# Substitutions in a nanobody modelled against a bacterial DUF5640 protein

The starting design was a nanobody (VHH) set against the strands and loops of a bacterial DUF5640 domain-containing protein. All structures and binding outcomes described here were predicted by computation, and none came from an assay.

Target sequence: MKLLLKFLFLFFFFNNANAKNNWLGEWIASDKWQSEFSIKINEDGSASSNYGSGETGNWKFTDGNLTIFWNSGKTDYFFNGVMGYQRIRKDKNESYTSGLRKLSH

Starting design: EVQLVESGGRLVRTGGSLRLSCAASGFTFNLYELGWFRQAPGKEREVVAAISSNGGKTTHASFVKGRFTISRDNAKNTVYLQMNSLKPEDTAVYYCAAKENGARGPDDDEDYWGQGTQVTVSS

Folding the sequences together gives this model.
Amino acid sequence: MKLLLKFLFLFFFFNNANAKNNWLGEWIASDKWQSEFSIKINEDGSASSNYGSGETGNWKFTDGNLTIFWNSGKTDYFFNGVMGYQRIRKDKNESYTSGLRKLSH
Amino acid sequence: EVQLVESGGRLVRTGGSLRLSCAASGFTFNLYELGWFRQAPGKEREVVAAISSNGGKTTHASFVKGRFTISRDNAKNTVYLQMNSLKPEDTAVYYCAAKENGARGPDDDEDYWGQGTQVTVSS
């Protein structure tokens, strides 16, 4: 029993450590008015967006999903839901969910 | 003081029609993009339709499929939503919104919102 629990803990830890970040690259997002803009997720841990005058920030990848911490204090959360790739944008007490699509080139 | 005041929401039967109006004041109306949003209980607020500052471009959410038409009268500082072929799933509070043309910044809190008007579509 103890050895099996130790093996399961080790297996879980290794799977987390080796999970691929499939979010890297450029994405088309929509704002709450359904206007499209782009978000770029870079290997160096940085993120950028052409939303408004432009945003920059940093991301963290956790359990297959990605959180972007924008320098404005706003966040984006990227996940793969039942309706495809989606993003939750948070600003203070407000949030909205919108679709994401990976840019081919 | 900026004000957006919606009117025209009421109870209608499935298949019915309804026209919403939103009277605006306190800003230069013809410099603003206008939109209609809706929020049903337990759901996120979602855009229904938007219209450019000069009225030359409109967009509509795919779920309306030509049933709803946004329009504006800049002489009357008013934006409209004509809703036809109403369905029970159109039941929501409908909000008028305005944003300055070209303002899309992440730090831009200048979207203006009305208090909403209730639309209820019965079976």

Residues were numbered sequentially along each chain. The interface centred on target W33, a loop tryptophan surrounded by binder E33, F37, V47, A50, A97 and K99 and hydrogen-bonded to binder D111. In the binder's framework, E44 lay against target Y96 and hydrogen-bonded to target T97. In its CDR3 loop, P106 rested on target Y51 and E55, while K99 and D109 formed salt bridges with target D31 and K92, respectively.

## 1. E110->D

When E110->D was introduced, the predicted complex was about as tight as before. Neither acid held a steady target contact from this CDR3 position, so shortening the side chain probably mattered little. The starting design remained the best design so far.

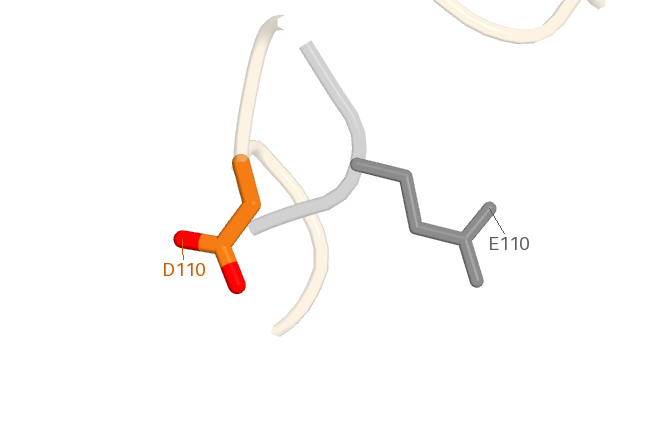
E110->D, with no target residue near enough to draw; close-ups show the old side chain in gray, the new in orange and target residues in blue. Dashes in these pictures mark polar contacts in a single prediction; the description keeps to bonds found in a majority of the models.

## 2. K99->W

For K99->W, the computed verdict was a loss. The CDR3 lysine had paired with target D31 and lain against target W33, whereas the variant could not be placed reliably. An indole may have been too bulky for a space occupied by a slender, flexible chain.

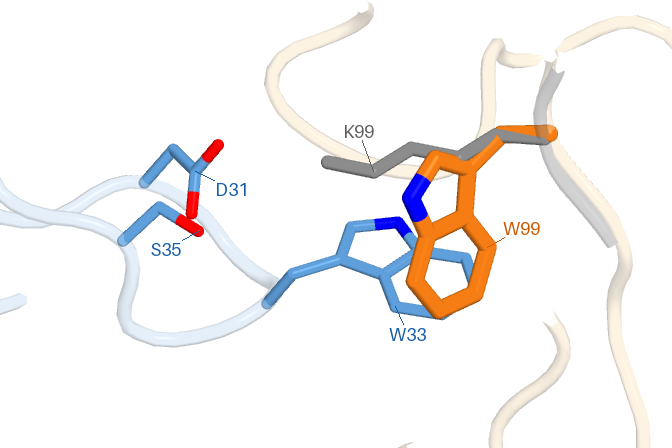
K99->W, with target D31, W33 and S35.

## 3. G35->Y

Had the binder taken on G35->Y, the expected result would have been weaker binding. This CDR1 glycine had only grazed target W33, and the tyrosine design had no dependable pose. The absence of a side chain may have been what left room for the target's ring.

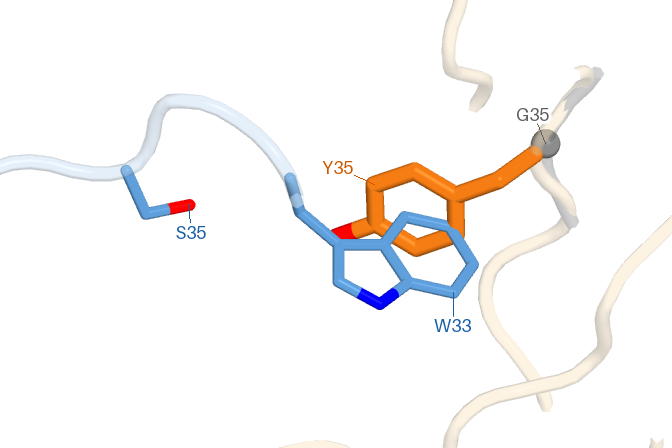
G35->Y, with target W33 and S35.

## 4. E33->F, A50->W, A97->Y and D107->L

When E33->F, A50->W, A97->Y and D107->L were introduced, the modelled complex was weaker. The first three positions had lined the pocket for target W33, while binder D107 had brushed target S72 and K74. No clear binding mode emerged. Three new rings plausibly overfilled the pocket, although no single substitution could be blamed.

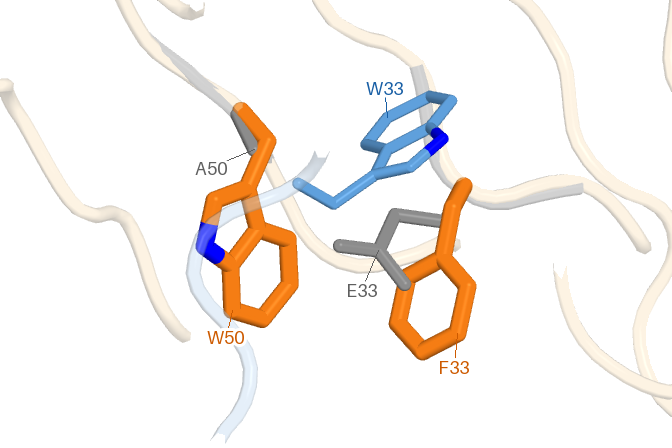
A50->W and E33->F, with target W33.

## 5. E33->M, A97->V, K99->M and D109->W

The predicted verdict on E33->M, A97->V, K99->M and D109->W was a loss. The set altered three neighbours of target W33 and removed the charges that had paired with target D31 and K92. The variant's placement was uncertain, and added hydrophobicity apparently did not compensate for what was removed.

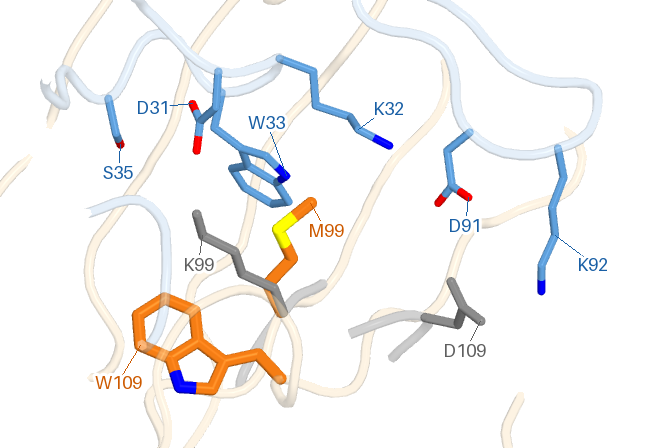
K99->M and D109->W, with target D31, W33, D91 and K92.

## 6. E33->Y, K99->F, R104->N and D111->E

With E33->Y, K99->F, R104->N and D111->E, the expected result was a loss of binding. Binder E33, K99 and D111 had all engaged target W33, and binder R104 had skimmed target Y51 and G52. Crowding around the tryptophan was one possible cause, but there was no reliable pose to confirm it.

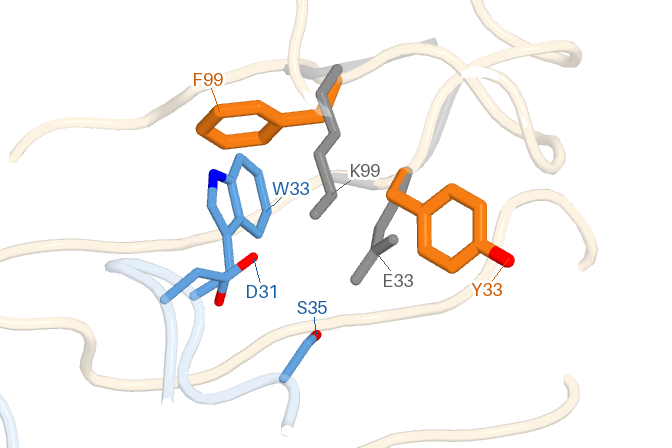
E33->Y and K99->F, with target D31, W33 and S35.

## 7. D109->R

When D109->R was introduced, predicted binding was essentially unchanged, and the substitution was not kept. The aspartate had bridged to target K92 while sitting near the like charge of target D91. Arginine made no steady contact, and binder P106 lost its backbone hydrogen bond to target K74. Relief of repulsion may have offset the lost attractions.

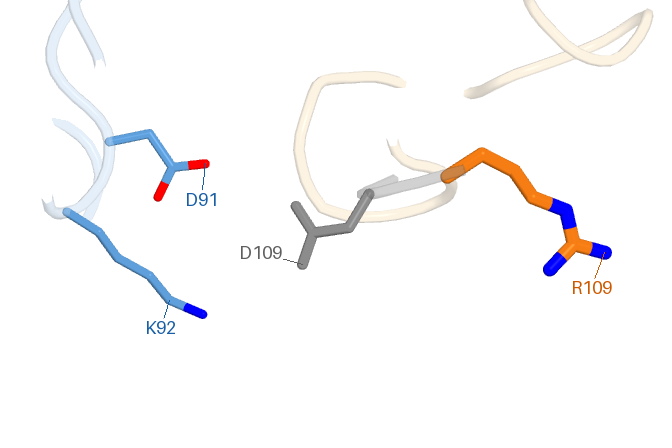
D109->R, with target D91 and K92.

## 8. E33->D, G35->D, A97->I and D109->E

For E33->D, G35->D, A97->I and D109->E, the computed verdict was a loss. The first three positions had bordered target W33, and the fourth had paired with target K92. The variant lacked a credible pose. Burying a carboxylate or a branched chain beside the indole could have been costly, though the effects were not separable.

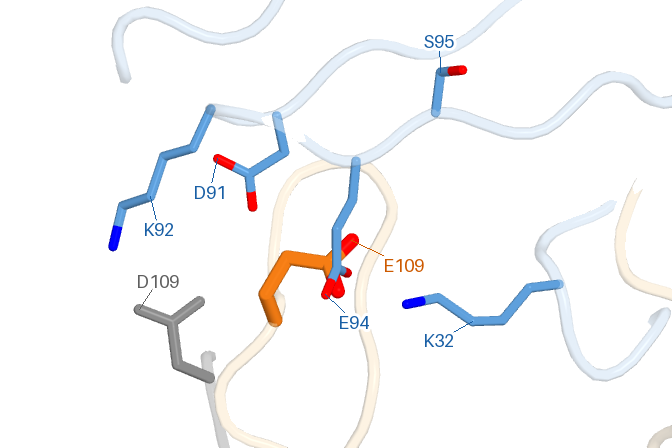
D109->E, with target K32, D91, K92 and E94.

## 9. D107->W

Had the binder carried D107->W, the predicted result would have been weaker binding. The CDR3 aspartate had made only glancing contact with target S72 and K74, yet the tryptophan design could not be positioned with confidence. Those faint contacts did not readily explain the loss.

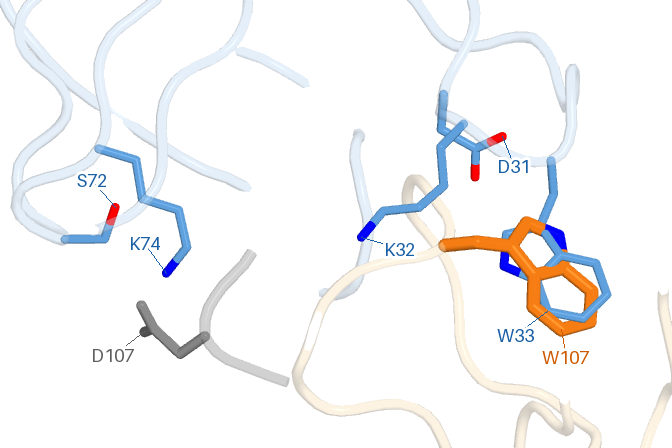
D107->W, with target K32, W33, S72 and K74.

## 10. D111->Y

When D111->Y was introduced, the modelled complex was weaker. The aspartate had hydrogen-bonded to target W33, and the tyrosine's contacts could not be established. A short carboxylate is a good partner for an indole NH, a role that a large phenol probably could not fill here.

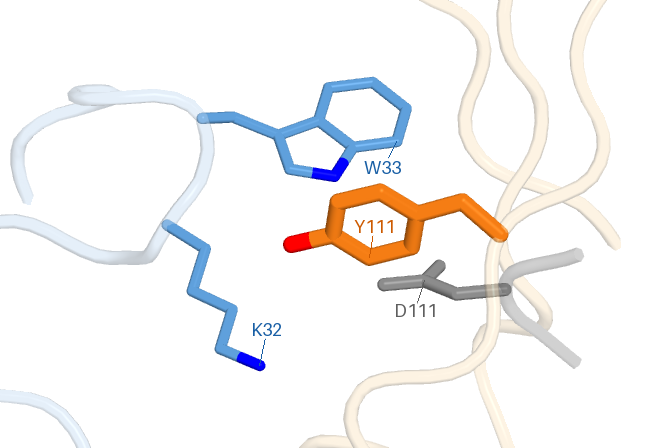
D111->Y, with target K32 and W33.

## 11. A103->P, G105->R, D107->K and E110->D

The computed verdict on A103->P, G105->R, D107->K and E110->D was a gain, and this became the best design so far. Binder G105 had skimmed target Y51, G52 and S53, whereas R105 formed a backbone-to-backbone hydrogen bond with target G52. Binder position 107 exchanged light contact with target S72 and K74 for light contact with Y51, and positions 103 and 110 still had no steady partner.

Elsewhere, binder P106 lost its contacts with target E55 and K74, and binder D109 no longer sat near the like charge of target D91. Adding proline and removing glycine both restrict a backbone, so CDR3 may have been better shaped for the target, but the credit belonged to the set.

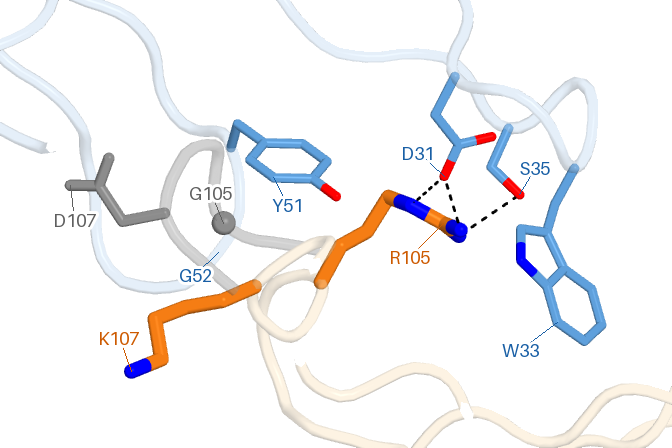
G105->R and D107->K, with target D31, W33, Y51 and G52.

## 12. G35->F, P106->Q, D108->Y and D109->T

With G35->F, P106->Q, D108->Y and D109->T added to design 11, the expected result was a large loss of binding. Binder D108 had hydrogen-bonded to target Y51 and bridged to target R89, while binder D109 had paired with target K74. The other two positions had made only light contacts. No trustworthy pose remained, perhaps because both salt bridges were removed as a ring was placed beside target W33.

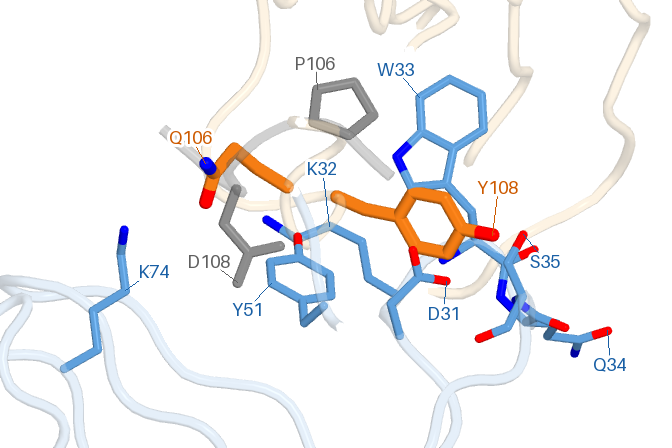
D108->Y and P106->Q, with target D31, W33, Y51 and K74.

## 13. E33->R, G35->R, A97->V and R104->G

When E33->R, G35->R, A97->V and R104->G were introduced, the predicted complex was far weaker. Three of these positions had flanked target W33, and binder R104 had brushed target N50 and G52. The new geometry was unresolved, but two long cations may have obstructed the pocket, and glycine may have loosened CDR3.

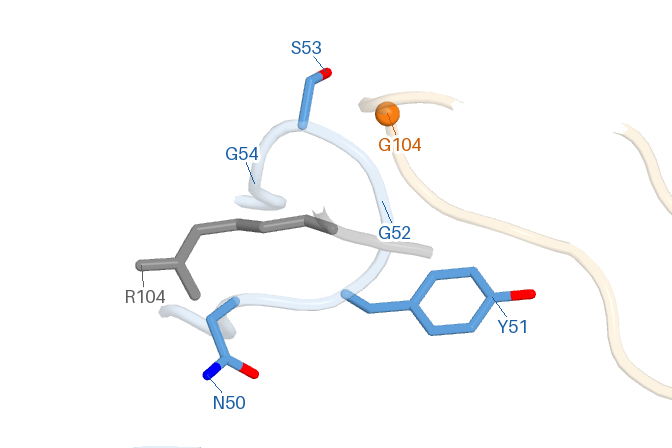
R104->G, with target N50, Y51, G52 and S53.

## 14. A97->M

For A97->M, the computed verdict was a large loss. The alanine's methyl group had sat directly against target W33, and the methionine design found no convincing placement. This single substitution suggested a tight size limit, consistent with the losses in designs carrying valine, isoleucine or tyrosine here.

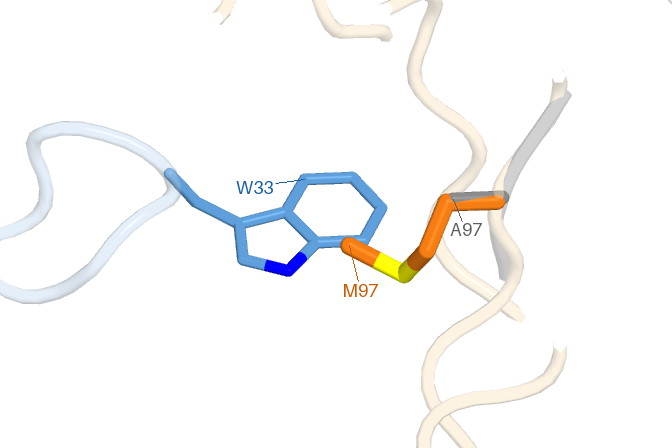
A97->M, with target W33.

## 15. K107->D

With K107->D, the predicted result was a large improvement over design 11, making this the best design so far. The lysine had only grazed target Y51, whereas the restored aspartate packed against target S72. Binder E44 gained packing with target Y96 and T97, as did binder R104 with target Y51, although binder K99 lost its salt bridge to target D31. A short acid probably suited the neighbourhood of target K74 better than another lysine did.

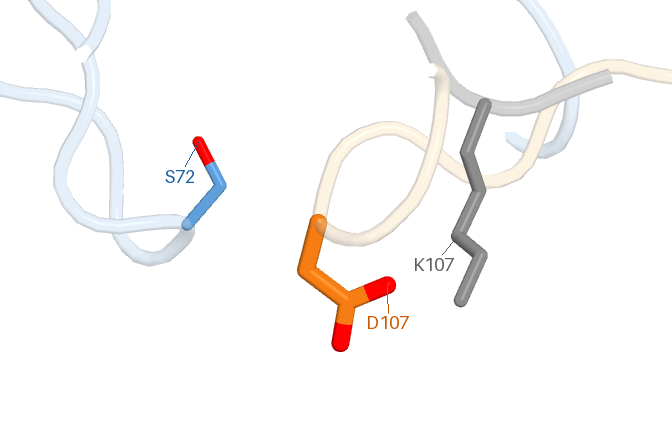
K107->D, with target S72.

## 16. A98->I, K99->F, P106->D and D111->Y

When A98->I, K99->F, P106->D and D111->Y were introduced into design 15, the modelled complex was far weaker. Binder K99, D111 and, marginally, A98 had touched target W33. Binder P106 had rested on target Y51 and E55, with its backbone hydrogen-bonded to target K74. The variant had no reliable pose, possibly because of bulk around the tryptophan or a new acid beside target E55.

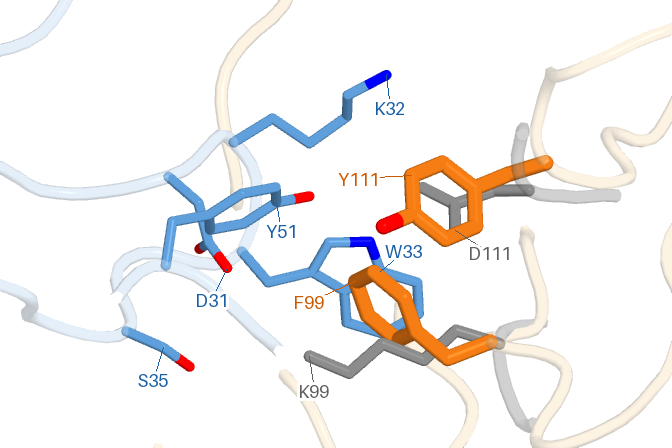
D111->Y and K99->F, with target D31, K32, W33 and Y51.

## 17. G35->V

The predicted verdict on G35->V was a large loss. Glycine had lain just within reach of target W33, and even the modest bulk of valine left the binder without a well-defined placement. Every design with a side chain here had fared worse, suggesting that the space had to stay empty.

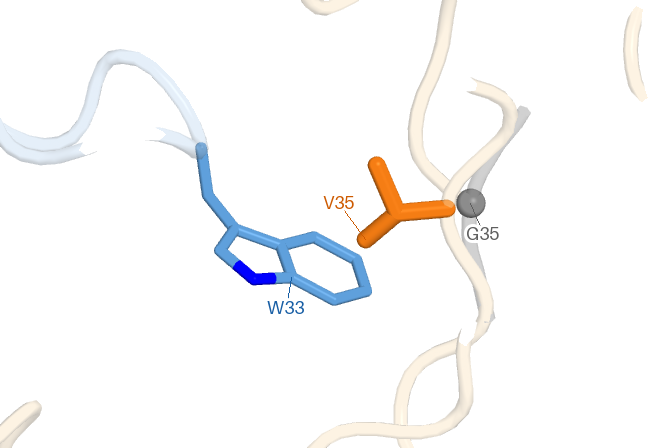
G35->V, with target W33.

## 18. P103->N

Had the binder taken on P103->N, the expected result would have been a large loss of binding. Proline had lightly touched target G52 and S53, and asparagine held no steady contact. Binder R104 and D107 lost their packing against target Y51 and S72, respectively, and binder D109 lost its hydrogen bond to target Y51. New salt bridges from binder K99, D108 and D109 to target D31, R89 and K92 did not compensate. Proline therefore seemed to act by holding the loop in shape.

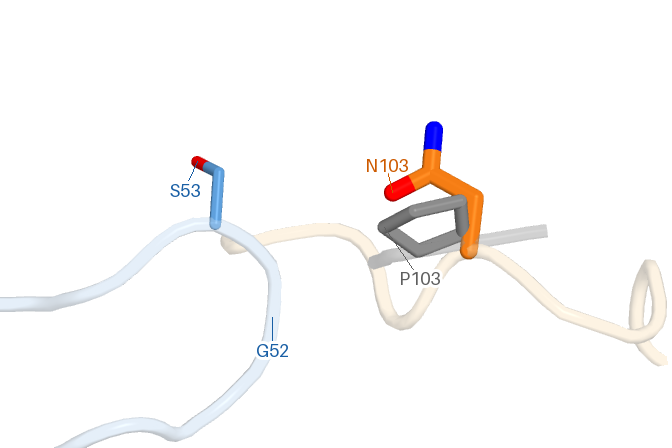
P103->N, with target G52 and S53.

## The preferred design and the target's requirements

Design 15 was the best overall. It differed from the start by A103->P, G105->R and E110->D and was predicted to bind far better, although its interface was modelled with only moderate confidence.

Final design: EVQLVESGGRLVRTGGSLRLSCAASGFTFNLYELGWFRQAPGKEREVVAAISSNGGKTTHASFVKGRFTISRDNAKNTVYLQMNSLKPEDTAVYYCAAKENGPRRPDDDDDYWGQGTQVTVSS

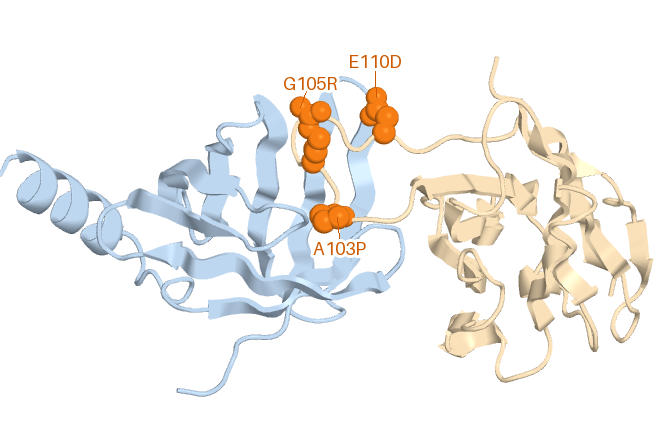
The final complex, with the target in pale blue, the binder in pale orange and side chains that differ from the start as orange spheres.

The predictions favored a binder that left room for target W33, with glycine at binder position 35, alanine at 97 and a hydrogen-bonding aspartate at 111. Binder E33, F37, A50 and K99 completed the pocket, and binder E44 hydrogen-bonded to target T97, though of these only K99 was varied alone.

In CDR3, they favored a rigid proline over asparagine at 103 and aspartate over lysine or tryptophan at 107. That loop brought binder R104, P106 and D109 against target Y51 and paired D109 with target K74. The predictions disfavored added bulk around target W33, even when hydrophobic, and extra salt bridges obtained at the expense of the loop's close fit.